# Tuning a minibinder against a GNAT family N-acetyltransferase

The target, a GNAT family N-acetyltransferase from Actinomycetes: MARLVLPTVAVHRSYLAAWDELEPGDERWMGAYSFTEEQIPRSQVSTPEGFAQLVEELKAQADPFRARLPHLVPMTSLWFVEGDEWLGRLSIRHELTPQLHELGGHIGYVVRPSARRQGYATQMLEQSLPFAAKLGIDPALVTCDEDNDASRKVIEACGGEFEDNRHGKLRYWVPTRTT

The starting binder, 70 residues long: MFKKIWEQFKGTLTREEFIDFMVKSFEEQLKYLFTENKPSNNAKLSKKQKKFIEESKEDYKKQIEEALDS

Modelled complex:
């Protein structure tokens, strides 16, 4: 029922409610960044026009022909949605810079705080693999903090093969193609 | 790459201001990658992580300077 989709204005109310669940400082989990990595404030996305602009910006960040800072890469943003409910987000970086190769990997994701511990992270990562494969990514590098057992189990459940620990990040390679 | 982005800013920023902007953006990316999945009250960088960031910034700055000088 819940599915990864491209960003959509249909979930605006739920997106704002998810933002309001956050403790101060955790706003970065909403994924509202310009292509220069400036945080877009809640006040800007709270209006229908501002939210539509966020949706279009996130879609544009996947365009490989768009000019961007050299340490940034094209990135596909997907939202995990059920009906008109926003449950989280997932990002697929189309290629690895040295920093992404060390730390961030291809795929990062966040589940809305109130939706955690329901298996959604595993569903999100599983559903992302066909998207990554279509982008030519196989296997995908996925990382988690060394002290985050829940994230480690999610990656392993999706077929992640452990490579090493760099700077406190466990680095896994996840096959993106099903046999 | 660096030169192409520099052409977009040189009418607005000095060379030094551009390099500082690029290095700051790179630094913020590294901080984000270390802490992106941590609650803000548990997102402090270790001494080793801070050292890694500073060394990476110096390397990145050198790359920019070399590209603009070539």
């Amino acid at each position: 029922m819940a599915r990864l989709v491209l960003p959509t204005v249909a979930v605006h109310r739920s997106y704002l409610a998810a933002w309001d669940e956050l403790e101060p400082g955790d706003e970065r989990w909403m994924g509202a960044y310009s292509f220069t990595e400036e945080q877009i404030p809640r006040s800007q996305v709270s209006t229908p026009e501002g939210f539509a602009q966020l949706v279009e910006e996130l879609k544009a960040q996947a365009d490989p022909f768009r000019a961007r800072l050299p340490h940034l890469v094209p990135m596909t943003s997907l939202w995990f949605v059920e009906g008109d409910e926003w449950l989280g987000r997932l990002s697929i970086r189309h290629e690895l810079t040295p920093q992404l190769h060390e730390l961030g990997g291809h795929i990062g994701y966040v589940v809305r705080p109130s939706a955690r511990r329901q298996g959604y992270a595993t569903q999100m990562l599983e559903q992302s693999l066909p998207f990554a494969a279509k982008l030519g990514i196989d296997p995908a590098l996925v990382t988690c903090d060394e002290d985050n057992d829940a994230s480690r189990k999610v990656i392993e459940a999706c077929g992640g093969e452990f490579e090493d620990n760099r700077h406190g990040k466990l680095r896994y390679w996840v096959p993106t193609r099903t046999t | 790459m660096f030169k192409k982005i520099w052409e977009q800013f040189k009418g607005t920023l000095t060379r030094e201001e551009f390099i500082d902007f690029m290095v700051k953006s790179f630094e913020e990316q590294l901080k984000y990658l270390f802490t992106e999945n941590k609650p803000s009250n548990n997102a402090k960088l270790s001494k080793k992580q801070k050292k890694f960031i500073e060394e990476s910034k110096e390397d990145y700055k050198k790359q920019i300077e070399e590209a603009l000088d070539s």

The binder's first two helices met a target loop carrying L69, P70 and H71. Its second helix continued past target Q99, L100 and L103, close to target R93, H167 and K169. The binder loop that followed lay along target residues 24 to 29 and reached target D145.

All structures and binding effects here were computed, not measured. Each variant was built on the running best, initially the starting binder, and substitutions always name binder residues.

## 1. L33D and Y60T

Binder L33 had rested against target Q99, L100 and L103, while Y60 hydrogen-bonded to target H71. Against the running best, this pair was predicted to lose heavily on binding.

D33 formed a salt bridge with target R93, T60 had no steady partner, and the binder shifted. The new charge pair probably could not repay the lost packing, though either substitution could have been responsible.

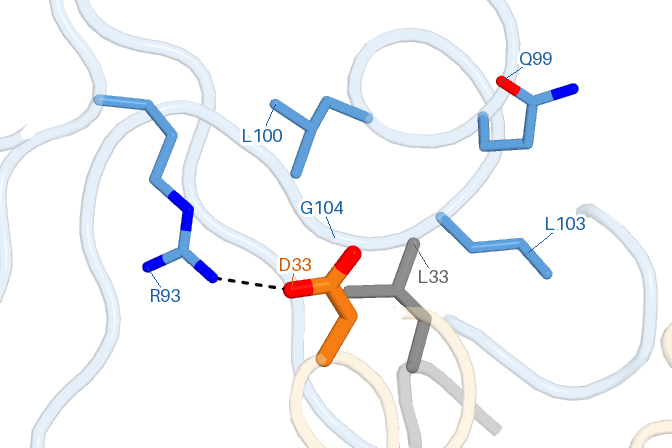
L33D near target R93, Q99, L100 and L103, with the old side chain gray, the new one orange and target residues blue. Here and below, any dashes link polar atoms that lie close in one sampled model; the text follows the consensus of the predictions, so the two can differ.

## 2. I5L and A43L

Binder I5 had leaned on target P70, and A43 only grazed target R28. The variant was expected to bind about as strongly as the running best and was not kept.

Both leucines reproduced the old contacts, suggesting that they offered the target little new nonpolar surface.

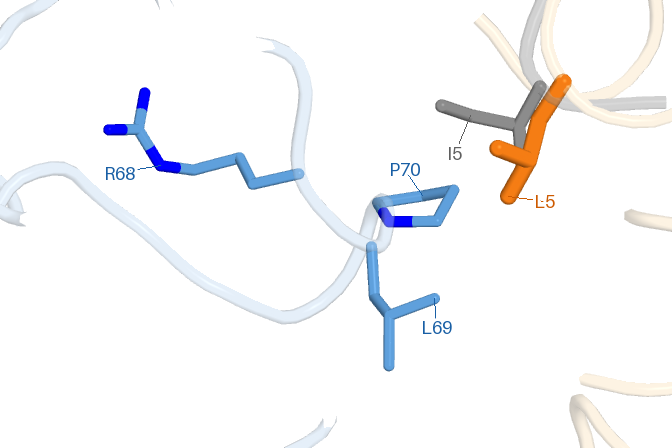
I5L beside target R68, L69 and P70.

## 3. I5Y, Q29R and L33E

Binder I5 had touched target P70, Q29 hydrogen-bonded to the target H71 backbone, and L33 covered target L100 and L103. With these substitutions applied, computed binding was reduced.

Y5 added contact with target L69. R29 paired with target E37 but approached the positive target residues R28 and R93. E33 paired with target R93 while losing target Q99 and L100. Repulsion and poorer packing were both plausible costs.

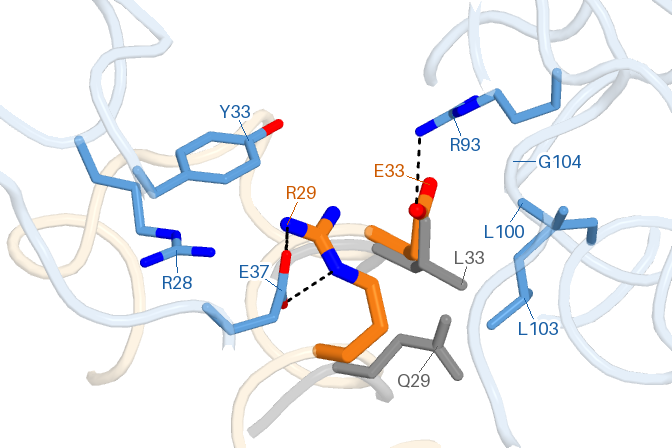
L33E and Q29R among target R28, E37, R93, L100 and L103.

## 4. M22F and K38I

Binder M22 had sat against target P70, while K38 in the loop made a salt bridge to target D145 and a backbone hydrogen bond to target R28. This variant's predicted binding was far weaker than that of the running best.

F22 touched target L69 and P70. I38 moved its backbone bond to target W29 and set a hydrocarbon against target D145. Depriving that carboxylate of its partner may have been costly, although M22F was not tested alone.

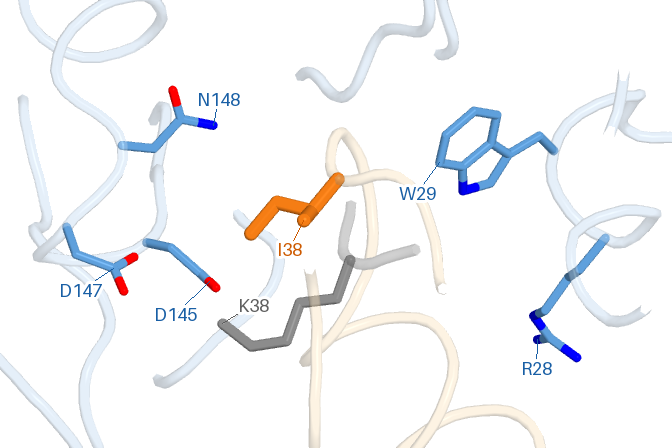
K38I near target R28, W29, D145 and D147.

## 5. F26L, Q29E and S40A

Binder F26 had spanned target H71 and Q99, Q29 contacted target H71, and S40 hydrogen-bonded to target P24 and D26. Against the running best, the trio lost on predicted binding.

L26 no longer reached target H71, E29 approached the like-charged target E37, and A40 lacked the serine's side-chain hydrogen bonds. Any of these could have contributed.

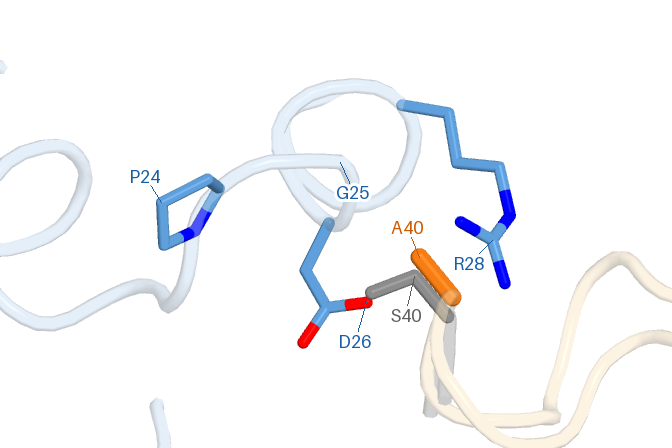
S40A beside target P24, G25 and D26.

## 6. M22L and F52Y

Binder M22 had touched target P70, and F52 in the third helix lay against target H167. The variant was predicted to bind more strongly, and it became the running best.

L22 and Y52 kept the same partners, so the contacts did not explain the gain. Leucine is less flexible than methionine and tyrosine adds a hydroxyl, but neither substitution could be credited alone.

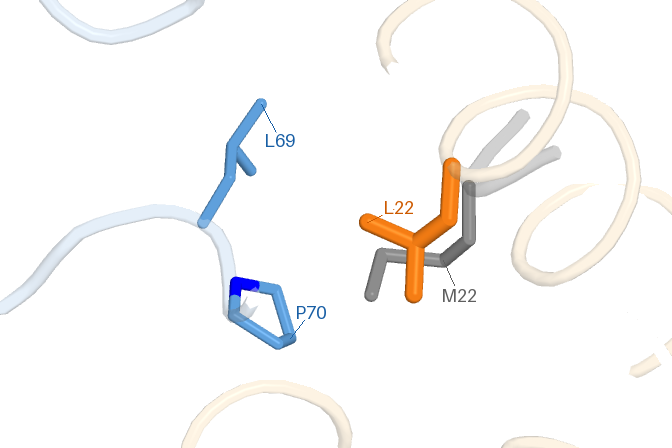
M22L beside target L69 and P70.

## 7. Q29E and S40A

Binder Q29 had engaged target H71, and S40 had bonded to target P24 and D26. With both substitutions applied, predicted binding was maintained, and the running best stayed unchanged.

E29 again approached target E37, while A40 kept its backbone bond to target D26. This tolerance pointed toward F26L as the liability in variant 5, although the background had since changed.

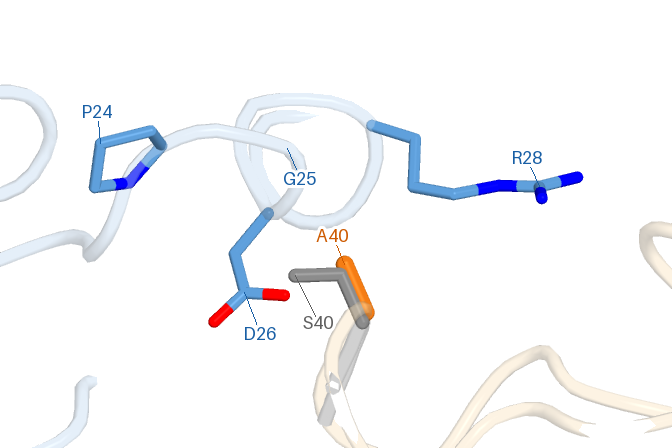
S40A with target P24, G25, D26 and R28.

## 8. L22S, P39R and A43D

Binder L22 had rested on target P70 and P39 on target W29, while A43 brushed target R28. Predicted binding was weaker than that of the running best.

S22 made only glancing contacts and D43 no steady ones. R39 left target W29 for target R116, close to the positive target R117. Giving up nonpolar contacts while bringing like charges together was a plausible explanation.

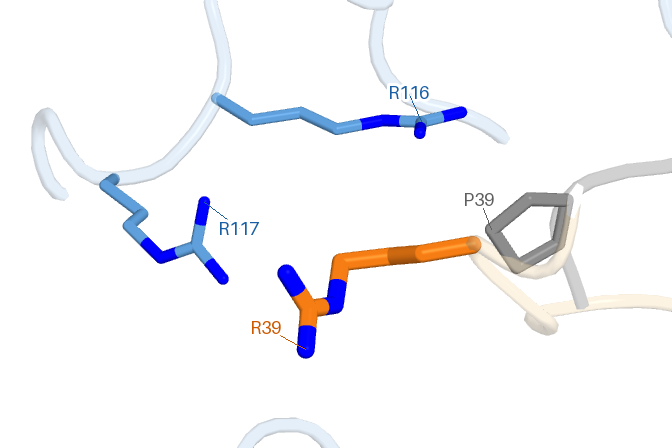
P39R near target R116 and R117, with the old binder overlaid on the new pose.

## 9. S25H, K38D and S40W

Binder S25 had hydrogen-bonded to target H71, K38 paired with target D145 and D147, and S40 lay along target residues 24 to 26. Against the running best, this set was expected to lose on binding.

H25 bonded to the target T36 backbone, and W40 moved to target V111 and R116. D38 bonded to target N148 but faced both aspartates with a matching charge. Repulsion and a rearranged binder loop may have outweighed the new contacts.

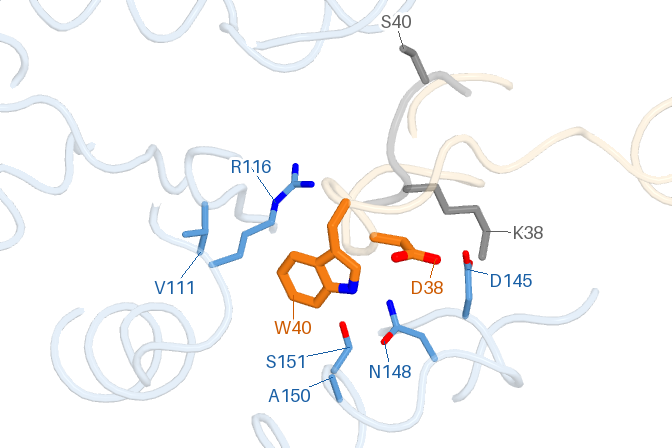
S40W and K38D near target V111, R116, D145 and N148, with the old binder overlaid on the new pose.

## 10. F26E, T35Y and N37M

Binder F26 had covered target H71 and Q99, the T35 backbone bonded to target R28, and N37 lightly touched target W29, Y109, V110 and D145. The variant was predicted to bind much less strongly.

E26 still touched target H71 and hydrogen-bonded to target Q99. Y35 lost the backbone bond, M37 gained no firm contact, and binder P39 left target W29. Losing the aromatic ring and loosening the loop could both have mattered.

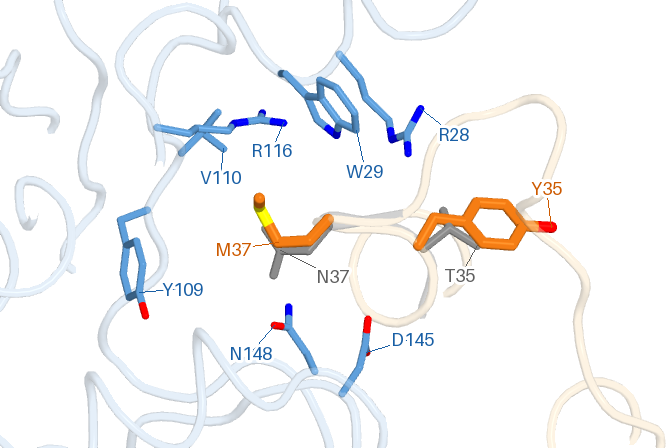
N37M and T35Y near target R28, W29, Y109 and N148.

## 11. E36D, K38Q and P39D

Binder E36 and P39 had both contacted target W29, while K38 paired with target D145 and D147. With these loop substitutions applied, computed binding was reduced.

D36 paired with target R93, and the D39 backbone bonded to target R116. Q38 touched target W29 and offered target D145 a neutral hydrogen bond, perhaps a poor replacement for the lysine's salt bridges.

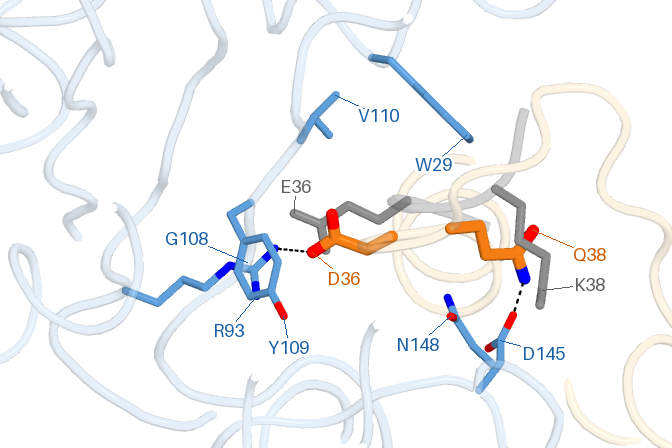
K38Q and E36D near target W29, R93 and D145, with the old binder overlaid on the new pose.

## 12. Y32F, N37E and K48D

Binder Y32 had touched target Y33 and hydrogen-bonded to target R89. N37 had made only faint contacts, and K48 no steady ones. Predicted binding was stronger than that of the running best, so all three substitutions were carried forward.

Binder E37 formed a salt bridge with target K169 and hydrogen bonds to target N148 and the target D145 backbone. D48 bonded to target H167, while F32 merely grazed its neighbors. The new polar contacts may have outweighed placing a glutamate near target D145's charge, though no substitution was isolated.

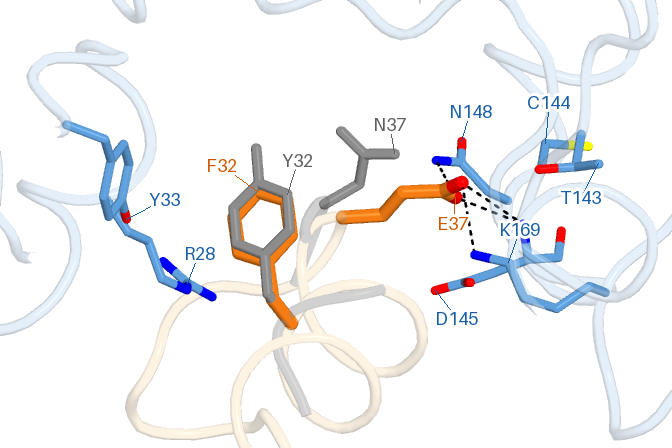
N37E and Y32F among target Y33, C144, D145, N148 and K169.

## 13. I5T, F34I and E66D

Binder I5 had touched target P70, F34 lay against target L103 and H167, and E66 had no steady partner. Against the running best, the variant roughly tied on predicted binding and was set aside.

T5 retained target P70, and D66 remained unengaged. I34 lost target H167 but kept target L103 and gained a backbone bond to target K169, whose salt bridge with binder E37 disappeared. These changes may have roughly canceled.

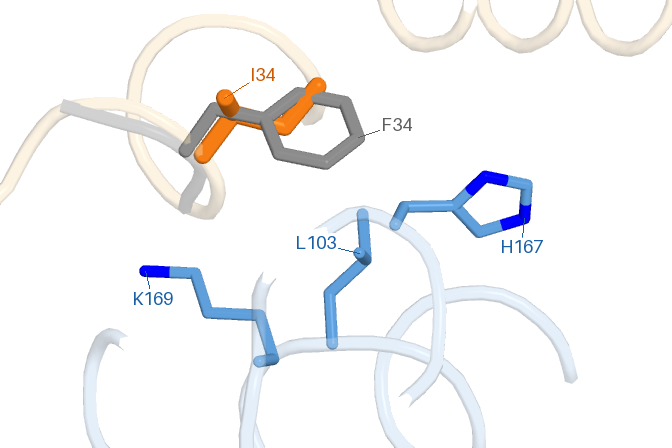
F34I beside target L103, H167 and K169.

## 14. S25H, L33N and F34V

Binder S25 had bonded to target H71, while L33 and F34 together covered target L100, L103 and H167. The variant was expected to bind less strongly.

H25 turned to target T36 and L69, N33 bonded to target R93 and touched target G104, and V34 made only a backbone bond to target K169. As with aspartate and glutamate earlier, a polar residue at position 33 seemed a poor match for the target's leucines.

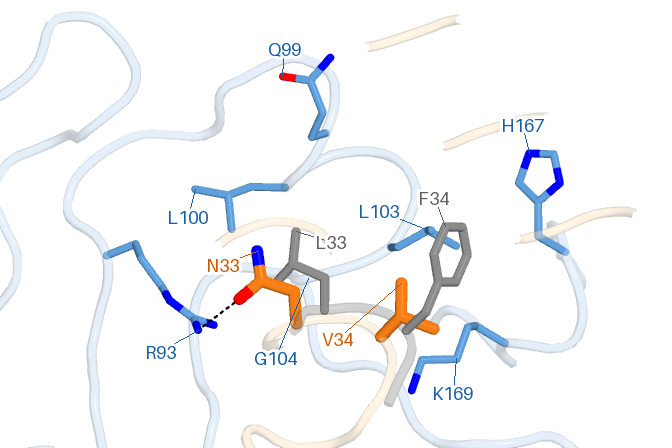
L33N and F34V near target R93, L100, L103, H167 and K169.

## 15. F32I and F34Y

Binder F32 had skimmed target R28, Y33, R89 and R93, while F34 rested on target L103 and H167. With this pair applied, predicted binding was reduced.

I32 grazed only target Y33, and Y34 kept both partners. These small contact changes did not clearly explain the loss.

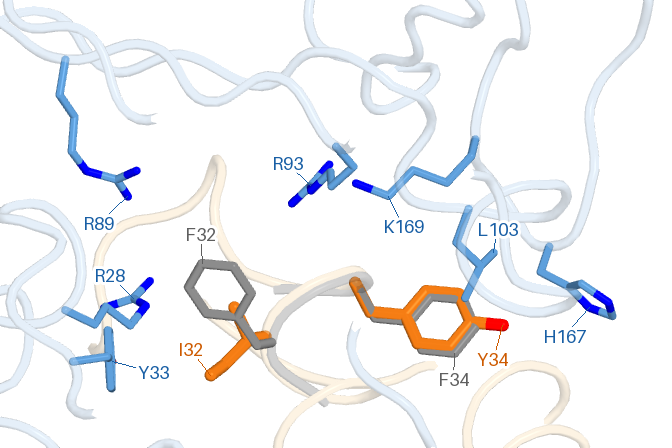
F34Y and F32I near target Y33, R89, L103 and H167.

## 16. I5T and Q29E

Binder I5 had leaned on target P70, and Q29 had bonded to the target H71 backbone. Predicted binding was on par with that of the running best, which was retained.

T5 kept its contact, while E29 lost the hydrogen bond and approached target E37. As in variant 7, that bond appeared dispensable.

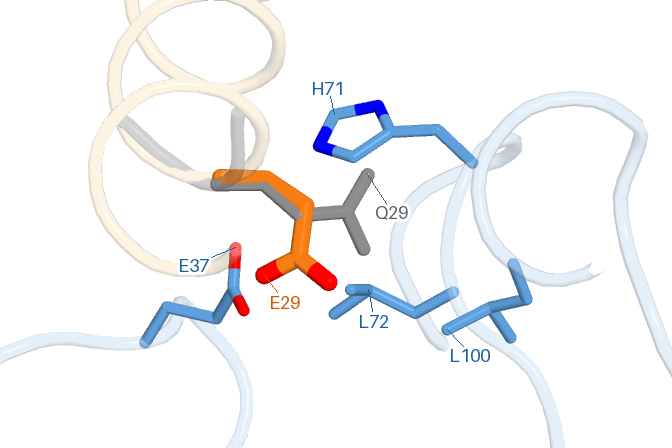
Q29E near target E37, H71, L72 and L100.

## The final design

The overall best was variant 12, which carried M22L, Y32F, N37E, K48D and F52Y. It was predicted to bind more strongly than the starting binder, and its interface was modeled with confidence.

Its sequence: MFKKIWEQFKGTLTREEFIDFLVKSFEEQLKFLFTEEKPSNNAKLSKDQKKYIEESKEDYKKQIEEALDS

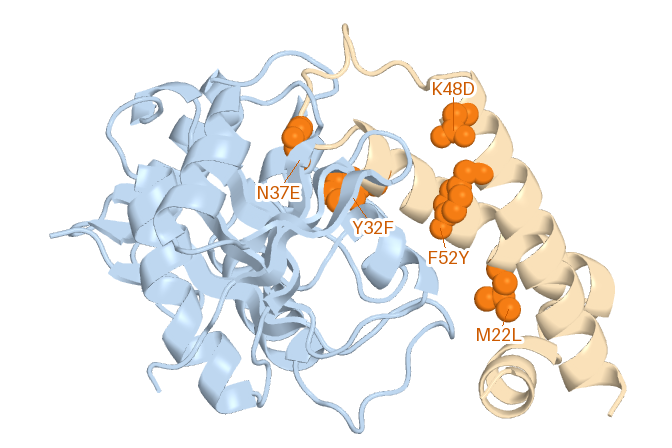
The final complex, with the target pale blue, the binder pale orange and side chains that differ from the start as orange spheres.

## What this target wants from a binder

Because substitutions came in groups, lessons about single positions remain inferences. Along the binder's second helix, the predictions favored nonpolar side chains: leucine at 22 against target P70, phenylalanine at 26 against target H71 and Q99, and leucine at 33 against target L100 and L103. At binder position 34, phenylalanine or isoleucine appeared to suit target L103.

In the binder loop, they favored glutamate at 37 near target K169, lysine at 38 facing target D145 and D147, and proline at 39 on target W29, with backbone bonds to target R28 and W29 intact. In the third helix, the favored design placed D48 and Y52 beside target H167. Binder positions 5, 29 and 40 tolerated modest changes.

The predictions disfavored variants that made position 33 polar, replaced F26, K38 or P39, or traded the S25 bond to target H71 for a histidine's contacts elsewhere. New salt bridges did not rescue variants that gave up packing against the target's leucines.